Designing a minibinder against a DUF4279 protein

The target is a DUF4279 domain-containing protein from Bacillota: MNATSVRVDLRIMGDVYDVQEISRELRITPTDTWKMGEFIRNTGKKYKYTGWLYSIGEEETLDINTQLKKLENVFLPKEDILCRLKSKYNLDFSIDIVIYIENQSPPAIYLESPIIKFAANLGARFDMDTYVH

The starting binder has 69 residues: MKVKKGKRVEIILKDKDGAPVIFSFKFNRPMDFKAEIDEDNILRITLSANGIALIVFIEESDFEIKEIE

Modelled complex:
Amino acid sequence: MNATSVRVDLRIMGDVYDVQEISRELRITPTDTWKMGEFIRNTGKKYKYTGWLYSIGEEETLDINTQLKKLENVFLPKEDILCRLKSKYNLDFSIDIVIYIENQSPPAIYLESPIIKFAANLGARFDMDTYVH
Amino acid sequence: MKVKKGKRVEIILKDKDGAPVIFSFKFNRPMDFKAEIDEDNILRITLSANGIALIVFIEESDFEIKEIE
């Protein structure tokens, strides 16, 4: 990457659940899925949980709010479905924000009430990982 | 607060009307971590390392900081 970039994900985690049901109920094709107990390629280790991941994708930008709003547009209308699936499968949710800082050009990040309330309603957490090159 | 490379710091937003929300932060360098309420009642988090500062603004004013050991 030649410029600062950001990736924003919604990650669904659980022990055993039907990842295909998640996709069908949400009417969303995930970016990636994995199953607890499957081998992680090139590591000799196994996934410790079953995951369903939707990524807005990495974009060279200093405006992280654009990526967060894209995530909001996809998932805020799905809040009730996500809550039902959480109860059915005892799921946990995370909103991942991964930042790769280049040329000493950090973004400014503004987290607005709608996504914070969405996270509260889901019991989701925010994980922010920042990498300075 | 000084935080070692790769160690996580958590902030827990204390919502009086809802479930608390956890924000977890990790940086690939040693960092100074600061959280404060600004004059507009917005939580400002500053993660700074070696001349670079990442500033996160959160529309919420009641919080608790926990360093993850």

The site comprises two target strands, Ile109 to Leu111 and Arg125 to Val132, a helix bearing Ile116 and Ala120, and a nearby patch around Pro106. The binder pairs a strand with each of those target strands. Below, residues numbered 99 or higher are the target's, and all others are the binder's. Every structure and outcome here is computed, with no affinity measured.

What does V21Y/R29K/L54F do to the starting design? Val21 rests on target Ala120 and Phe126, Arg29 on Val132, and Leu54 on Ile99, Pro107, Ile109 and Thr130. The modelled interface improves, making this the running best. Tyr21 also reaches Ile116, Lys29 stays on Val132, and Phe54 trades Ile99 and Pro107 for Ile101 and Pro106. Binder Asp15 and Asp17 gain salt bridges to Lys117. The rings may fill hydrophobic space better, though no swap can be credited alone.

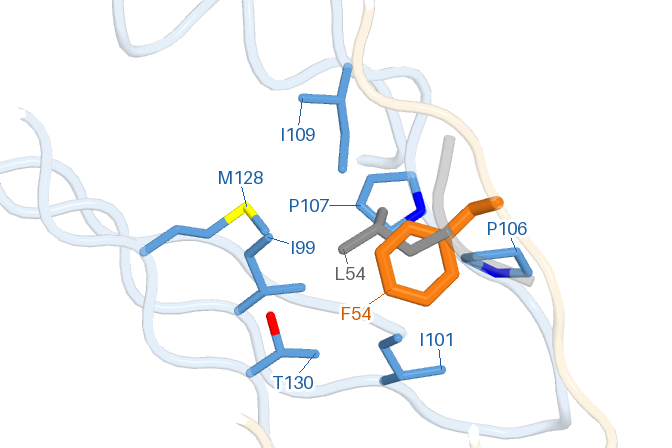
L54F near target Ile101, Pro106, Ile109 and Thr130, with the old side chain gray, the new one orange and target residues blue. Throughout, dashed lines are the polar contacts of just the one model drawn; the text goes by what most predictions agree on, which may be fewer bonds.

How does R8Q/K26Y/F54Y fare? Arg8 forms a salt bridge with target Asp129, Lys26 pairs its backbone with Met128 and Thr130, and Phe54 sits against Ile101 and Pro106. Computed binding goes down sharply. Tyr26 adds packing and Tyr54 hydrogen-bonds to Thr130, but Gln8 loses the salt bridge and binder Ser24 loses hydrogen bonds. Those losses may outweigh the gains.

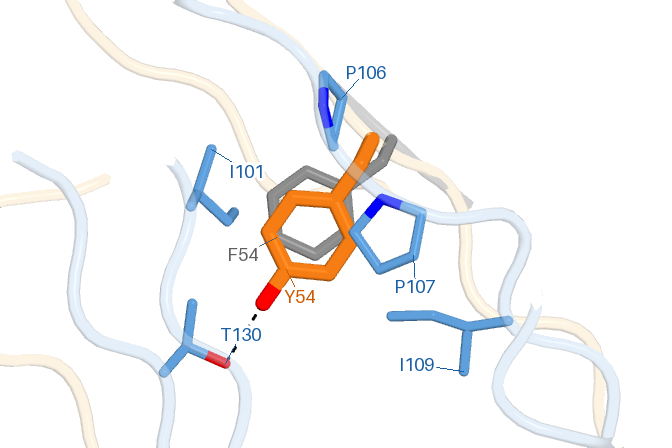
F54Y beside target Ile101, Pro106 and Thr130.

What happens with F57G? Phe57 lays its ring on target Tyr110 and pairs its backbone with Ile109 and Leu111. The prediction hardly moves, and the running best stays. Glycine keeps the backbone bonds while binder Ile42 now touches Tyr110, so the ring appears dispensable.

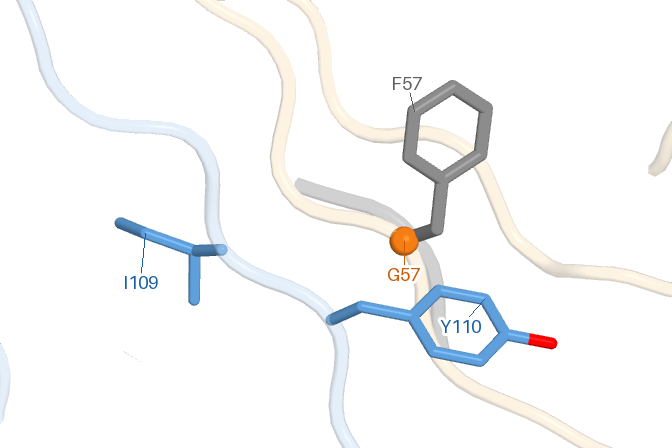
F57G beside target Ile109 and Tyr110.

And G51N, at a loop glycine that just brushes target Gln104? Computed binding is about level, and the swap is not kept. Asparagine makes equally scant contact, suggesting a peripheral position.

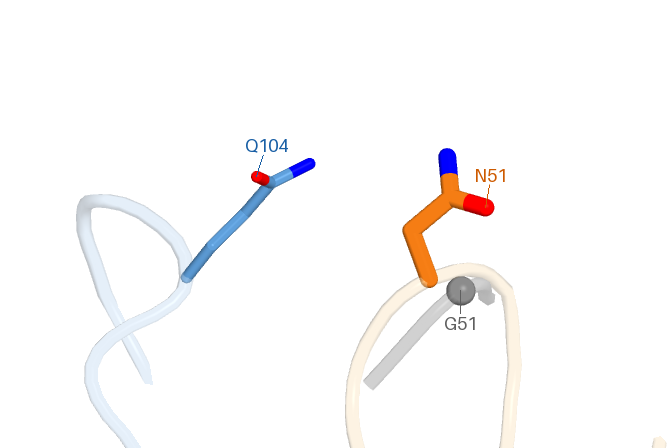
G51N near target Gln104.

What about I22T? Ile22 leans on target Arg125 and shares a backbone hydrogen bond with Phe126. The modelled interface is much the same, so isoleucine stays. Threonine, also branched near the backbone, preserves both contacts.

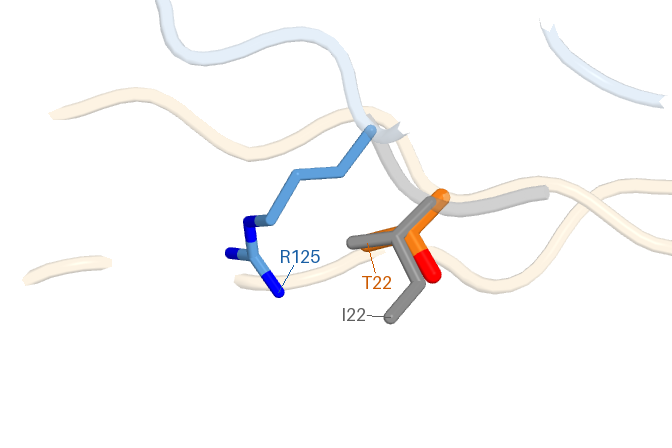
I22T beside target Arg125.

What comes of F27N, replacing a ring that lies against target Thr130 and Val132? This swap is predicted to improve binding and joins the running best. Asn27 hydrogen-bonds to both the side chain and backbone of Thr130, and binder Lys26 gains a bond to that residue too. A small amide probably suits threonine's polar groups better than a ring does.

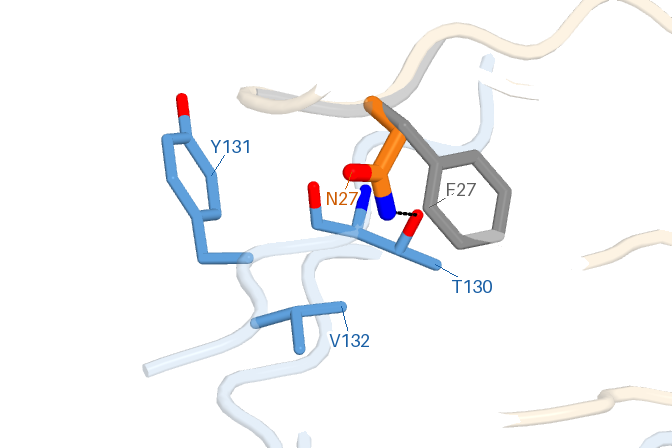
F27N beside target Thr130, Tyr131 and Val132.

Where does I52G/I55A/E59L land? Ile52 covers target Gln104, Pro106 and Val132, Ile55 grazes Ile109, and Glu59 hydrogen-bonds to Tyr110 and Ser113 while lying near the like-charged Glu112. The variant comes out behind in the prediction. Ala55 changes little, but Gly52 has no lasting contact and Leu59 cannot make the side-chain hydrogen bonds. Either loss could be responsible.

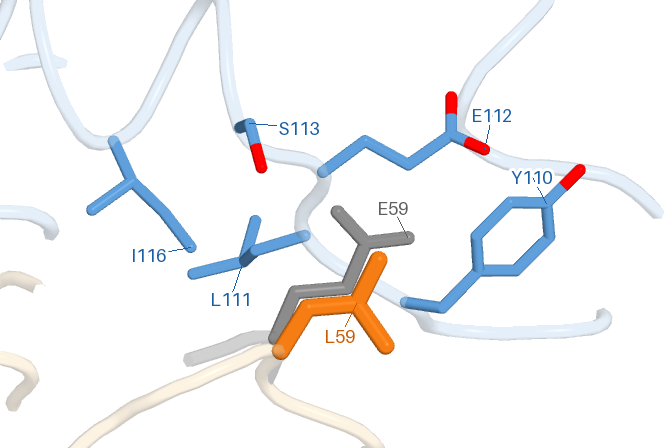
E59L among target Tyr110, Glu112 and Ser113.

What is the effect of E10D/Y21V/A53K? Glu10 forms a salt bridge with target Arg125, Tyr21 spans Ile116, Ala120 and Phe126, and Ala53 skims Pro106. The modelled interface deteriorates badly. Asp10 keeps its bridge and Lys53 remains marginal, but Val21 falls short of Ile116, and binder Asp15 parts from Lys117 and Ala120. A weaker hold on the helix is a plausible cause.

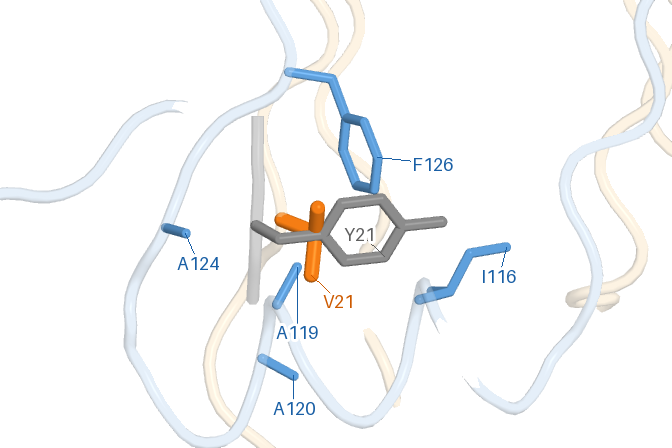
Y21V near target Ile116, Ala120 and Phe126.

How about R8Y/E10D/F25W? Arg8 and Glu10 pair with target Asp129 and Arg125, and Phe25 rests on Met128. Computed binding drops steeply, and the binder cannot be placed reliably. Lost charge or tryptophan's bulk might contribute, but there are no trustworthy contacts to check.

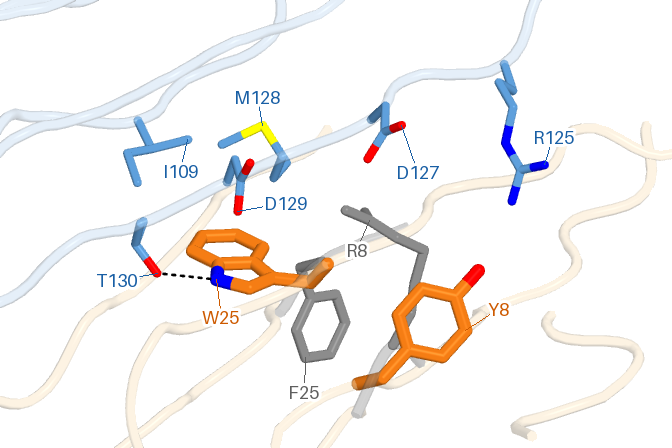
F25W and R8Y near target Asp127, Met128 and Asp129.

What follows from R8Y/Y21F/F54I? Arg8 meets target Asp127 and Asp129, Tyr21 lies against the helix, and Phe54 touches Ile101, Pro106 and Val132. These swaps are predicted to impair binding greatly. Phe21 still reaches the helix, but Tyr8 forms no salt bridge and Ile54 retains only Ile101. Lost charge pairing and thinner packing may both count.

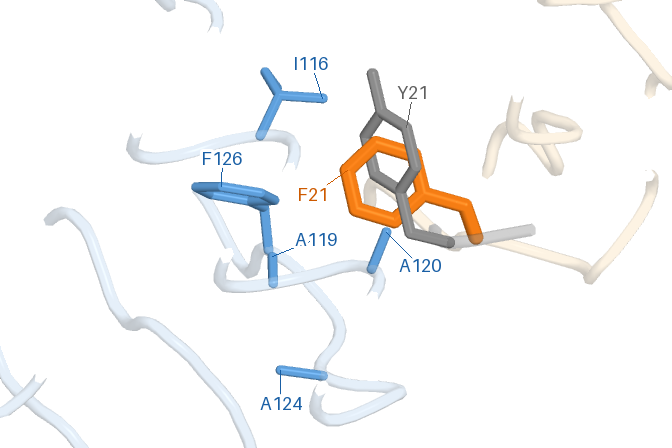
Y21F near target Ile116, Ala119 and Phe126.

What does A49W/F54E/V56W bring? Ala49 is only just in reach of target Val132, Phe54 occupies its hydrophobic patch, and Val56 sits on Ile109 and Met128. This variant falls far behind in the prediction. Trp49 adds packing on Ile101 and Val132, and Trp56 keeps valine's partners, but Glu54 touches only Ile109. A charge among nonpolar residues is probably costly, and the tryptophans may crowd the site.

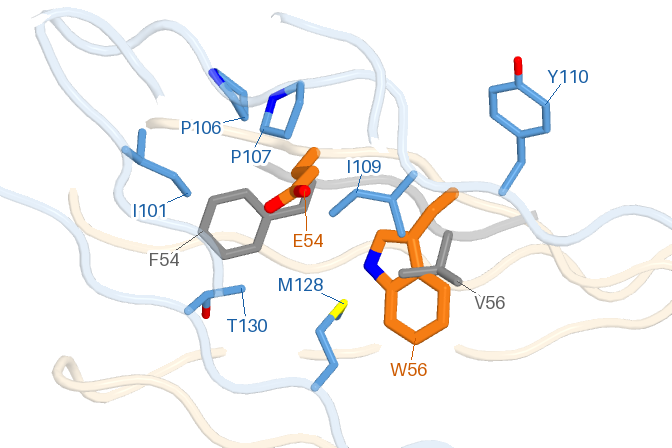
F54E and V56W near target Ile101, Ile109 and Met128.

How does K29S/I55P/E59D compare? Lys29 and Ile55 scarcely contact target Val132 and Ile109, while Glu59 bonds to Tyr110 and Ser113. Computed binding holds roughly steady, leaving the running best in place. Ser29 and Pro55 had little contact to lose. Asp59 preserves the hydrogen bonds, which may be why the shorter acid is tolerated.

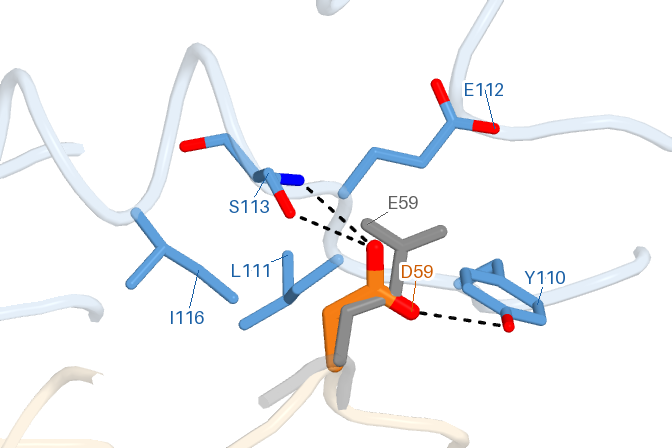
E59D among target Tyr110, Glu112 and Ser113.

What happens under K26S/N28E/V56R? Lys26 and Asn28 run along the target strand from Met128 to Val132, and Val56 contacts Ile109 and Met128. The modelled interface deteriorates severely, with no dependable placement. Arginine between hydrophobic residues is one suspect and glutamate near Asp129 another, though no contacts can confirm either.

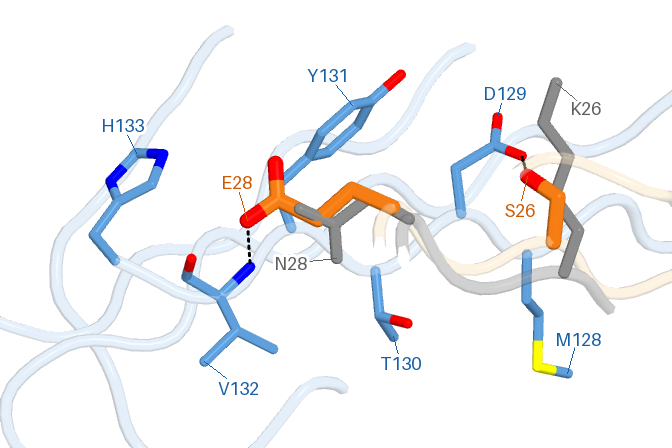
K26S and N28E along target Met128 to His133.

And Y21D/F23D/S24T? Tyr21 and Phe23 cover target Phe126 and its nonpolar neighbours, and Ser24 hydrogen-bonds to Arg125 and Asp127. Computed binding goes down a long way, and the pose is uncertain. Burying acids where rings sat would be unfavorable, which is the likeliest explanation.

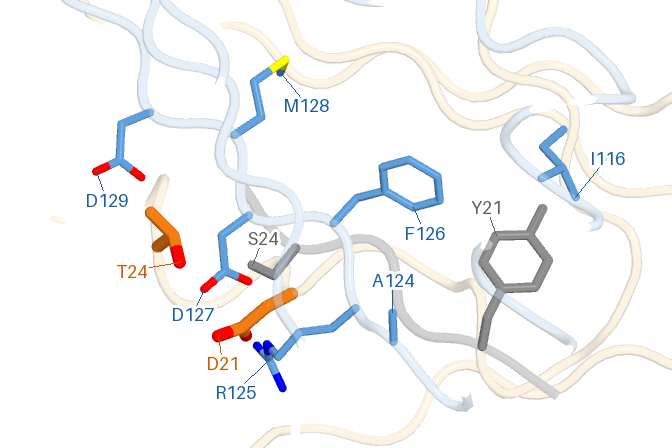
S24T and Y21D, laid onto the earlier design's pose, near target Ile116, Arg125, Phe126 and Asp127.

What results from I22S/E59Y/S61Y? Ile22 leans on target Arg125, Glu59 bonds to Tyr110, Leu111 and Ser113, and Ser61 brushes Ile116. The variant comes out well behind in the prediction. Ser22 keeps only its backbone bond, Tyr59 merely rests on Tyr110, and Tyr61 finds no stable partner. Both salt bridges to Lys117 vanish too, suggesting a loosened grip on the helix.

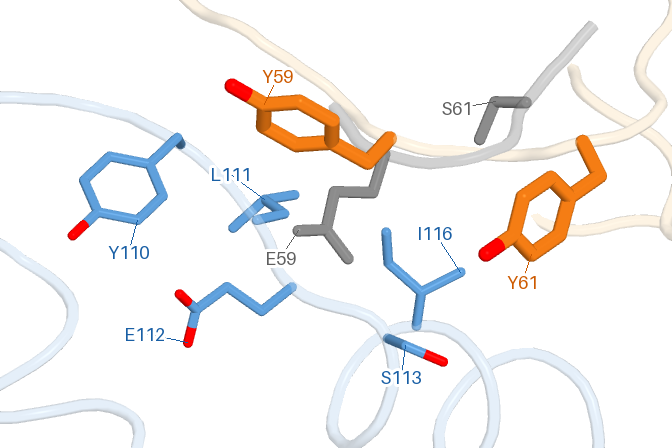
E59Y and S61Y near target Tyr110, Ser113 and Ile116.

Where does D17N/I52V/F57N leave things? Asp17 pairs with target Lys117, Ile52 covers Gln104, Pro106 and Val132, and Phe57 lies on Tyr110. The combination is predicted to impair binding heavily. Val52 and Asn57 retain their partners, but neutral Asn17 lets go of Lys117, as does binder Asp15. Since glycine was tolerated at 57, the lost salt bridges seem the stronger suspect.

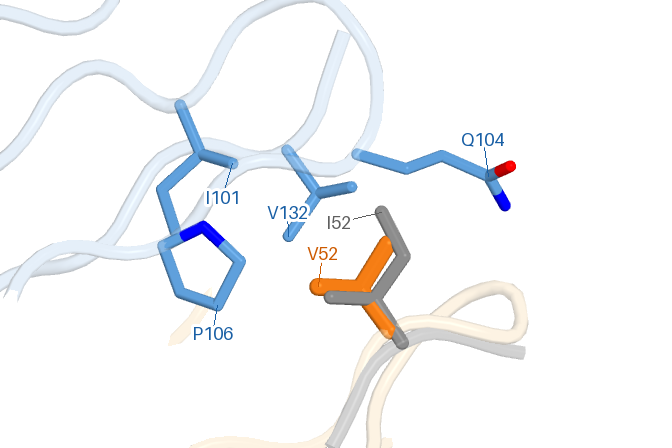
I52V near target Gln104, Pro106 and Val132.

The best design overall carries V21Y/F27N/R29K/L54F. It comes out far ahead of the start in the prediction, with a confidently modelled interface: MKVKKGKRVEIILKDKDGAPYIFSFKNNKPMDFKAEIDEDNILRITLSANGIAFIVFIEESDFEIKEIE

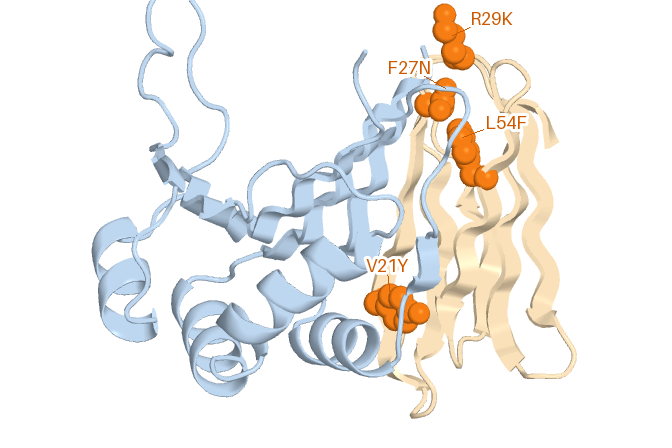
The final complex, with the target pale blue, the binder pale orange and side chains that differ from the start as orange spheres.

For this target, the predictions favor backbone pairing along both strands, through binder positions 22 to 28 and 57 to 59, supported by hydrophobic packing. Tyr21 and Phe23 cover target Phe126, Phe25 and Val56 meet Met128, Ile58 meets Leu111 and Ile116, and Ile52 and Phe54 cover Pro106 and Val132. Around these they favor matched polar groups: Arg8 for target Asp129, an acid at 10 for Arg125, Asp15 and Asp17 for Lys117, glutamate or aspartate at 59 for Tyr110 and Ser113, and Asn27 for Thr130, the only gain isolated by a single swap.

Positions 22, 51 and 57 each tolerate the lone swap tried there. The predictions disfavor charges at 21, 23, 54 and 56, smaller side chains at 21 and 54, and removing the charge at 8, 17 or 59, although all these warnings come from variants with several swaps.